# Minibinder substitutions against a Ruminococcus leucine-rich repeat protein

The target is a leucine-rich repeat domain-containing protein from Ruminococcus sp.

Target sequence: MDYLIENGVLIKVIDPEPSVIIPDSVRIIGSVAFLGCENITDVVIPKSVISIEKFAFAGCNKIEKITIPDSVKNIDFYAFAGCKNLCEVKILAKEVKINTYAFVDNTRLKHITIQSSISKG

Starting binder sequence: GYVEIEIPNEEISKAHKQAAKEVGVDVDDLFKMSESEFREAARKIKERALKLLKERSPTAYENYKKYLEQ

In silico complex, binder last:
Amino acid sequence: MDYLIENGVLIKVIDPEPSVIIPDSVRIIGSVAFLGCENITDVVIPKSVISIEKFAFAGCNKIEKITIPDSVKNIDFYAFAGCKNLCEVKILAKEVKINTYAFVDNTRLKHITIQSSISKG
Amino acid sequence: GYVEIEIPNEEISKAHKQAAKEVGVDVDDLFKMSESEFREAARKIKERALKLLKERSPTAYENYKKYLEQ
Repeated sequence: MDYLIENGVLIKVIDPEPSVIIPDSVRIIGSVAFLGCENITDVVIPKSVISIEKFAFAGCNKIEKITIPDSVKNIDFYAFAGCKNLCEVKILAKEVKINTYAFVDNTRLKHITIQSSISKG
Repeated sequence: GYVEIEIPNEEISKAHKQAAKEVGVDVDDLFKMSESEFREAARKIKERALKLLKERSPTAYENYKKYLEQ
């Protein structure tokens, strides 16, 4: 398994294994980077990542749960579209922008869990 | 502490599919578009899909608006 990374952008994964730990040199998970990677079951997104681009994980049909680290500020359109087995999304950041169809066609995903930050004025 | 936000995914997915059909966008072509073409298509689908969702399930629409405000 190899990663094509340019200027902190993960462009694609080559010959993905079921368990993927994205390198901490990655700041942006690029458009279509894991599109249709049907054998991936586990993905670890490092705290270096600030953006998950359009279709980045679209069609990753074996991922059941994913944690979005507190560094992520943007989850773009269709980023996790059609992840048919995705049932748990844990978002550690309160200030993430989640675009409209980031999780469309995820029939098993009923809730997103967001880590609450308590603000006392 | 954690907060669970419900996503009315079945209603959203139905509205998305119909909106794409009505605005003339084949969803299987979206990832092949140029950035500007994609953003315009996504905008058209979003605007139409939100109207459909509001008409068909005002509760799902309100929950989805809260989700979008994250």

All structures and binding effects described here are predicted by computation rather than measured.

## Step 1: E4N

The binder's E4, on its strand, rests against target H111. Assume E4N is introduced. Is binding predicted to drop?

Result: No, it is predicted to stay about level, so the starting design remains the baseline. N4 keeps the contact and adds a hydrogen bond to target T113, with no evident benefit.

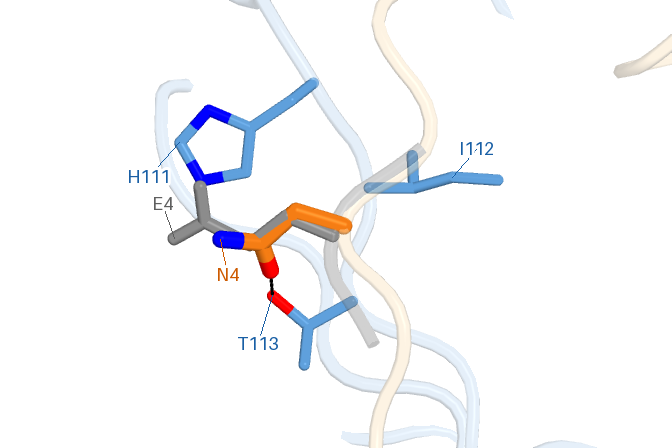
E4N near target H111, I112 and T113, with the old side chain gray, the new one orange and target residues blue. In every panel, a dashed line is a polar contact in that particular model; the text counts only contacts that most of the models share.

## Step 2: I12M

In the binder's first helix, I12 lies against target Y101. What is the verdict on I12M?

Result: Neutral for predicted binding, and the baseline stands. M12 meets the same tyrosine, which suggests that either hydrophobic side chain can cover it.

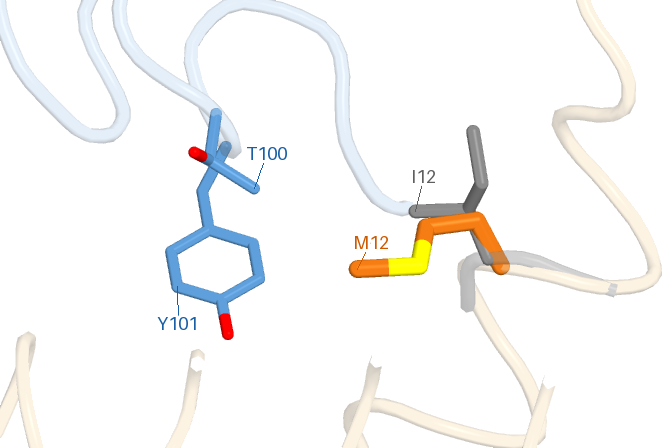
I12M beside target T100 and Y101.

## Step 3: S13N+L30K

Binder S13, in the first helix, hydrogen-bonds to the backbone of target D105. Binder L30, in the second, touches target F55 and Y78. Is S13N+L30K a gain, a loss or a wash?

Result: A large predicted loss, and both are discarded. The binder can no longer be placed reliably. A charge against two aromatic rings may be costly, or asparagine may fit poorly, but this pair cannot separate the two effects.

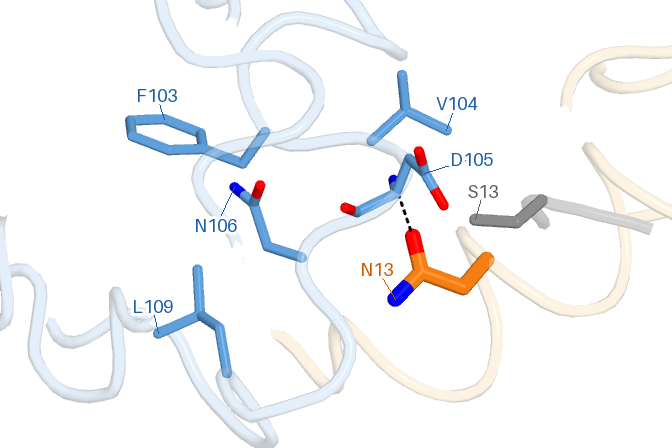
S13N with target F103, V104, D105, N106 and L109.

## Step 4: I5L

On the binder's strand, I5 pairs backbone to backbone with target I112 and leans on I114. Is I5L bad news for binding?

Result: Neither good nor bad in the prediction, so I5 stays. Leucine preserves both interactions, as might be expected of a similarly sized hydrophobic residue.

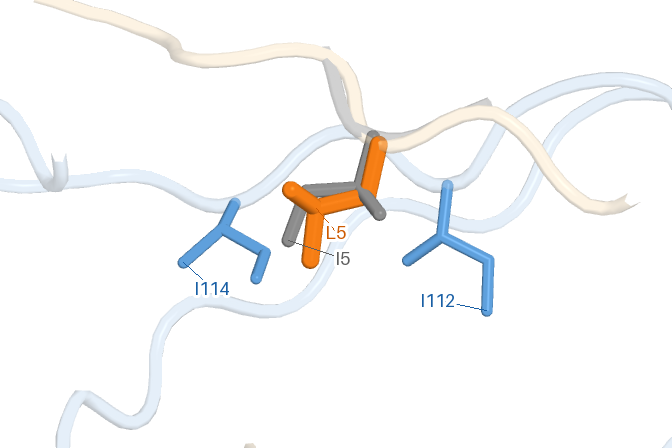
I5L alongside target I112 and I114.

## Step 5: A42I

A42, in the binder's third helix, touches target F77. For binding, is A42I one to keep or toss?

Result: Keep; predicted binding improves, and this becomes the baseline. I42 reaches target Y78 as well as F77, and binder F31 picks up target V32. Fuller coverage of the aromatic patch probably outweighs the losses, which include the salt bridge from binder R39 to target D76.

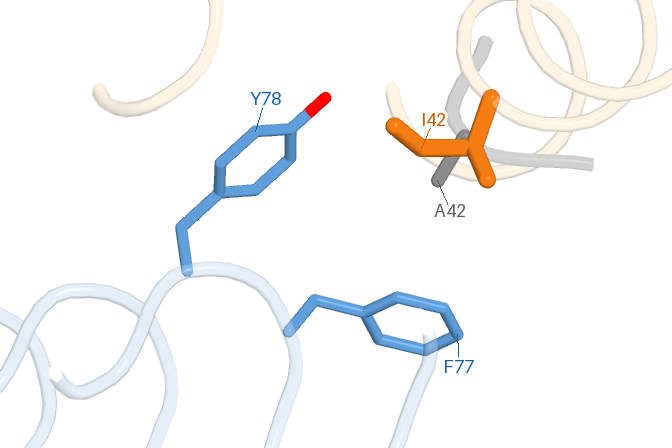
A42I facing target F77 and Y78.

## Step 6: E6K

Binder E6, on the strand, lies against target H111. How does E6K alter recognition of the target?

Result: Predicted recognition is essentially unchanged, and E6 stays. K6 still touches H111, so the charge here seems to matter little. The strand's tip changes partners, with binder G1 pairing with target I118 and binder V3 with target S116.

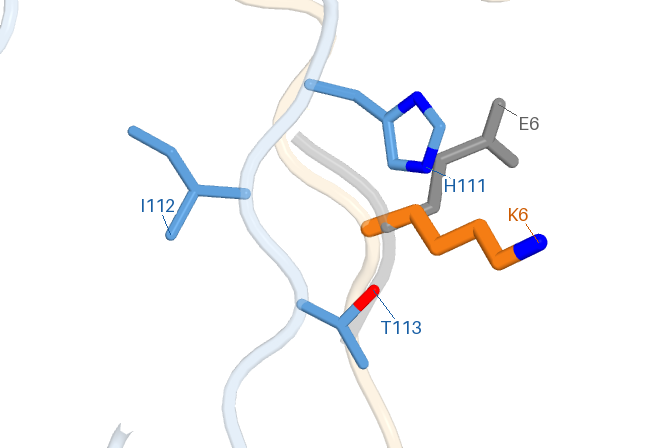
E6K near target H111, I112 and T113, with the old binder laid onto the new pose.

## Step 7: V3I

On the baseline's strand, V3 forms a backbone hydrogen bond with target I114. If V3I is introduced, is binding predicted to drop?

Result: No, it is predicted to hold roughly steady, and the baseline keeps V3. I3 makes the same bond, probably because both beta-branched residues suit a strand.

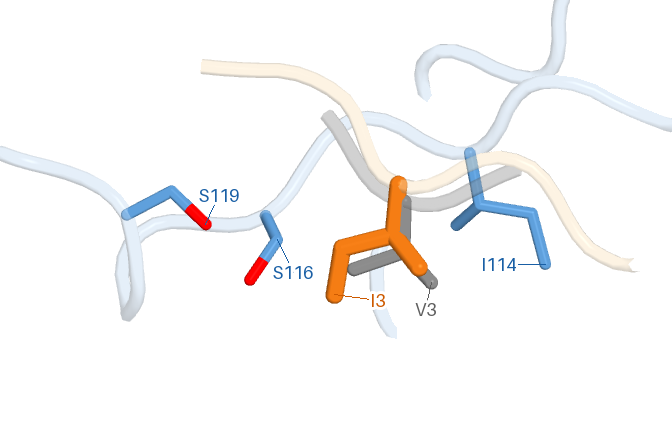
V3I with target I114, S116 and S119.

## Step 8: L30M

Binder L30 sits against target F55 and Y78. What is the verdict on L30M?

Result: Neutral in the prediction, so L30 remains. Methionine covers the same rings, and new contacts elsewhere, including binder V27 with target Y78, bring no clear advantage. The patch appears to accept either nonpolar side chain.

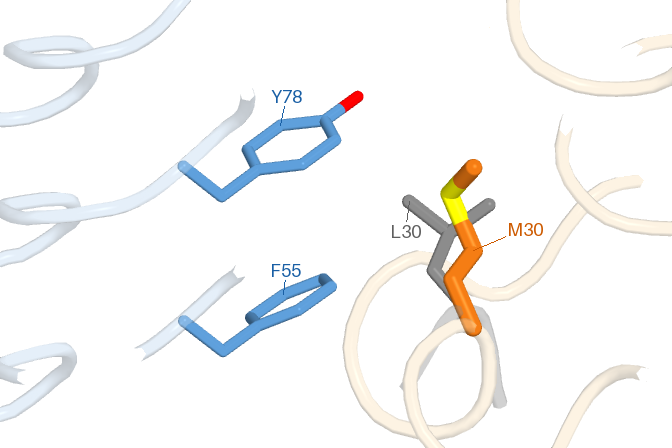
L30M beside target F55 and Y78.

## Step 9: E35W+R39A

In the binder's third helix, E35 forms a salt bridge with target K54, while R39 only grazes target F77. A quick check on E35W+R39A: gain, loss or wash?

Result: A predicted loss, and the pair is dropped. Neither new residue holds a consistent contact with the target. The missing salt bridge is a plausible cause, although neither substitution is tested alone.

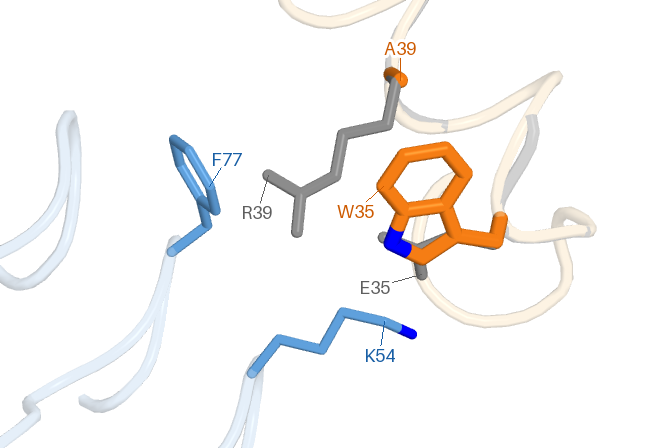
E35W+R39A near target K54 and F77.

## Step 10: H16L

H16, in the binder's first helix, nestles among target Y78, Y101 and V104 and hydrogen-bonds to Y78. Might H16L be bad news for binding?

Result: Yes, very bad news in the prediction, and H16 stays. No dependable binding arrangement emerges. Leucine has neither a flat ring nor side-chain hydrogen bonding, and either lack could matter.

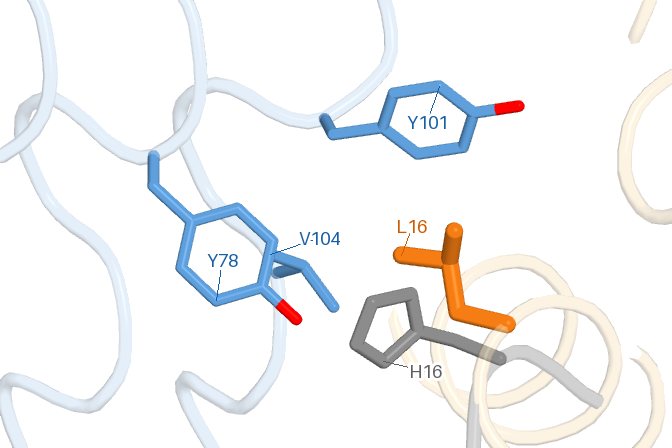
H16L among target Y78, Y101 and V104.

## Step 11: H16N

H16N puts a small polar amide where binder H16 meets target Y78, Y101 and V104. Keep or toss?

Result: Toss; predicted binding worsens sharply, and the binder's placement is again uncertain. Polarity alone seems insufficient, perhaps because asparagine cannot match histidine's reach and shape.

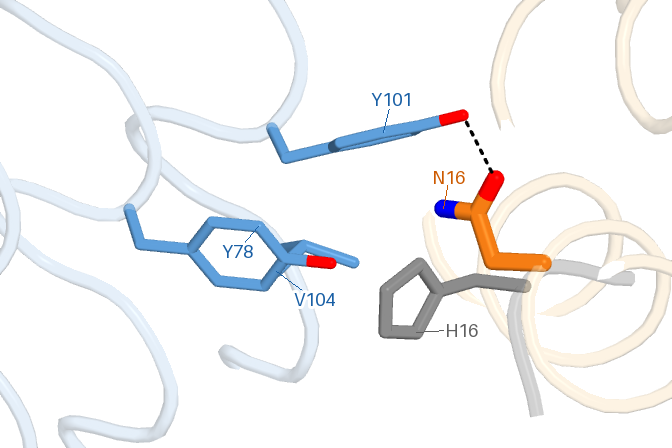
H16N among target Y78, Y101 and V104.

## Step 12: I5Y

Binder I5 pairs with the backbone of target I112 and touches I114. How does the larger, aromatic side chain of I5Y alter recognition?

Result: Predicted recognition improves, and I5Y joins the baseline. The binder shifts, and its strand pairs two residues further along: binder Y5, V3 and G1 bond with target I114, S116 and I118, respectively. Y5 also rests on target S116, and V3 on target I118. This packing may help, but a similar slide of the tip brings no gain in step 6, so the cause is uncertain.

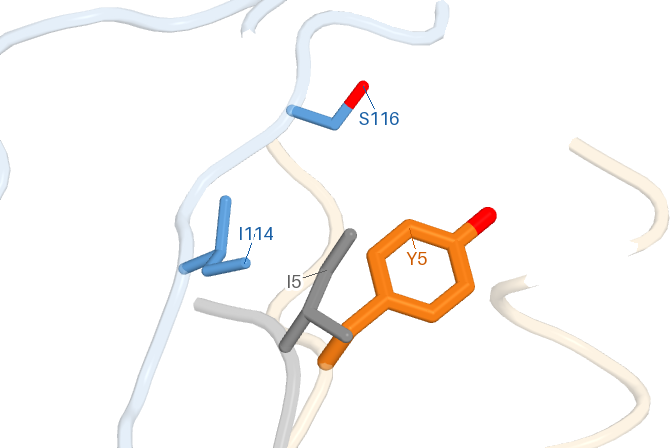
I5Y near target I114 and S116, with the old binder laid onto the new pose.

## Step 13: S13T

Binder S13 hydrogen-bonds to the backbone of target D105. Assume S13T adds a methyl group here. Is binding predicted to drop?

Result: Yes, it is predicted to drop, so S13 stays. T13 keeps the bond and presses against target V104 and D105, while binder K17 gains a salt bridge to D105. However, binder E10 loses touch with target K110, and binder Y64 loses a hydrogen bond to target T100. The cost may lie in those indirect changes.

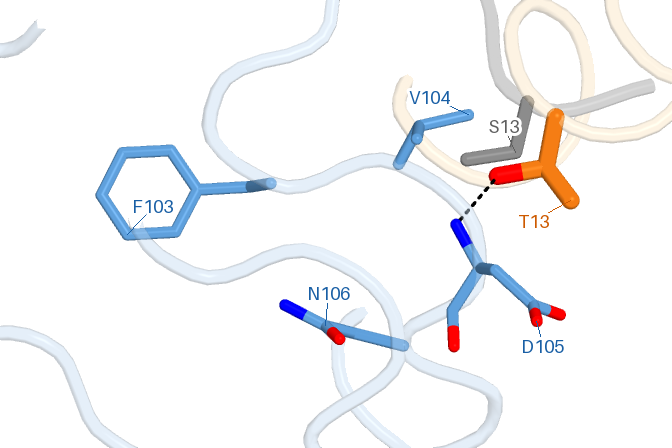
S13T with target F103, V104, D105 and N106.

## Step 14: H16F

Binder H16 offers a ring to target Y78, Y101 and V104, plus a hydrogen bond to Y78. What is the verdict on H16F?

Result: Strongly detrimental to predicted binding, and the baseline stands. F16 touches the same residues and target F77, but lacks the hydrogen bond. Binder F38 and I42 lose target Y78, and binder E35 loses its salt bridge. Taken together, the substitutions here suggest that the site needs both a compact ring and hydrogen bonding.

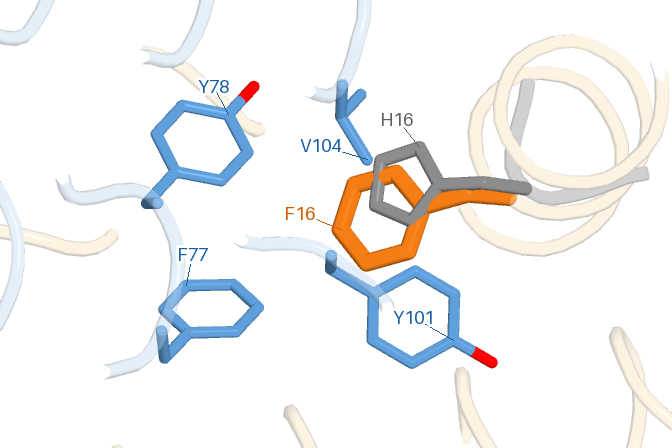
H16F among target F77, Y78, Y101 and V104.

## Step 15: A49G

A49, in the binder's third helix, only brushes target Y101. Is A49G a gain, a loss or a wash?

Result: A predicted gain, carried into the baseline. G49 still scarcely meets Y101, but the strand returns toward its earlier pairing: binder V3 bonds with target I114 again, and binder Y2 and E4 regain target T113 and H111. The local contacts do not explain the improvement.

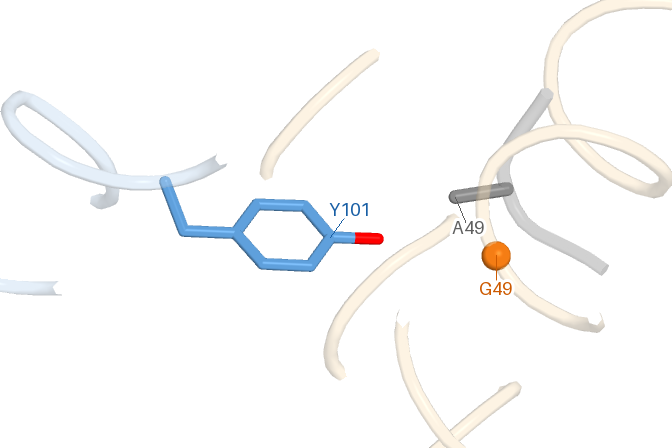
A49G beside target Y101.

## Step 16: S13T

In the baseline that now carries G49, binder S13 touches target D105 and hydrogen-bonds to both its backbone and side chain. Is S13T bad news here?

Result: Neither good nor bad for predicted binding, and S13 remains. T13 keeps the packing and the backbone bond but not the side-chain bond. The contrast with step 13 suggests that threonine's effect depends on the rest of the binder.

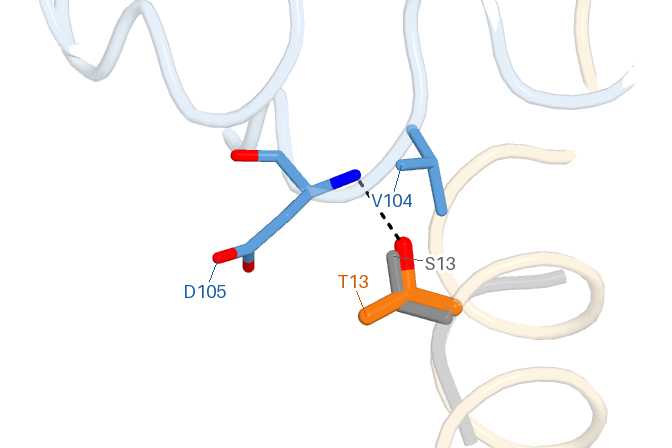
S13T beside target V104 and D105.

## Step 17: Y2F+P8D

Binder Y2, on the strand, lies against target T113 and Q115. Binder P8, in the following loop, has no lasting target contact. Is Y2F+P8D one to keep or toss?

Result: Keep; predicted binding improves, and both enter the baseline. F2 retains those contacts and adds target K90, L92 and I114, while D8 makes no stable contact. Binder Y67 gains target I114, and binder I7 loses target H111. Removing the hydroxyl may let the ring settle closer, but aspartate might also stabilize the start of the first helix, so neither can take sole credit.

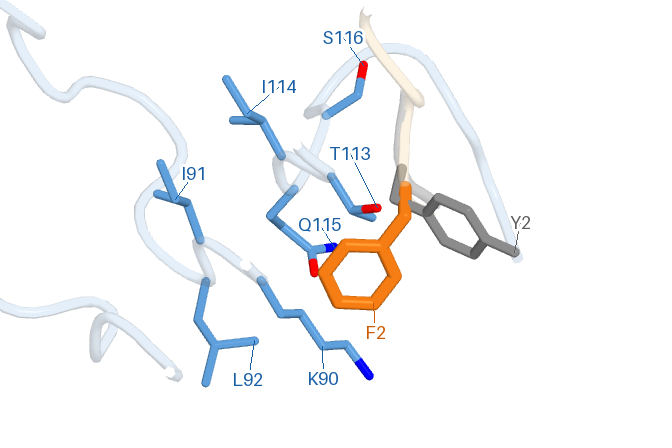
Y2F with target K90, L92, T113, I114 and Q115 and their neighbors.

## Y2F+I5Y+P8D+A42I+A49G

The best design combines these substitutions. It is predicted to bind far better than the start, with a confidently modelled interface.

Final binder sequence: GFVEYEIDNEEISKAHKQAAKEVGVDVDDLFKMSESEFREAIRKIKERGLKLLKERSPTAYENYKKYLEQ

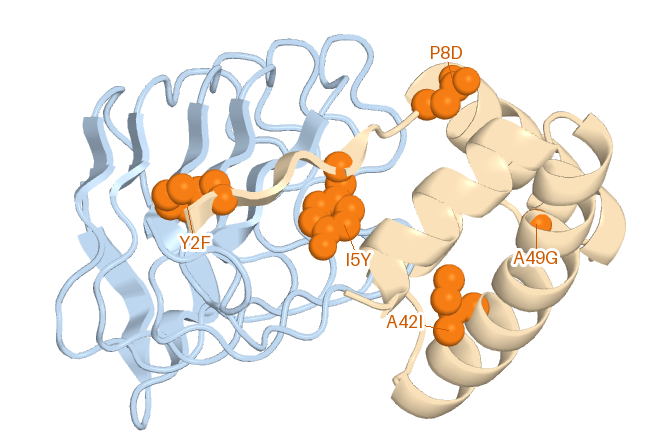
The final complex, with the target pale blue, the binder pale orange and the side chains that differ from the start as orange spheres.

## What does this target want from a binder?

The predictions favor a binder strand that pairs with the target backbone from K110 to S116. Tyrosine is favored at binder position 5, as is F2 together with D8. The substitutions tried at positions 3, 4 and 6 change little.

Over target F55, F77, Y78 and Y101, they favor hydrophobic coverage from the binder's helices: isoleucine or methionine at 12, leucine or methionine at 30, and isoleucine rather than alanine at 42. Binder F31, F38 and I45 also cover this surface, though none is varied. Glycine is favored at 49 for unclear reasons.

Among polar residues, the predictions favor binder H16 above all, with its ring and hydrogen bond at target Y78. They also support keeping binder S13 beside target D105 and, less certainly, binder E35 opposite target K54. They argue against replacing H16, against the pairs S13N+L30K and E35W+R39A, and against assuming that an added contact means stronger predicted binding.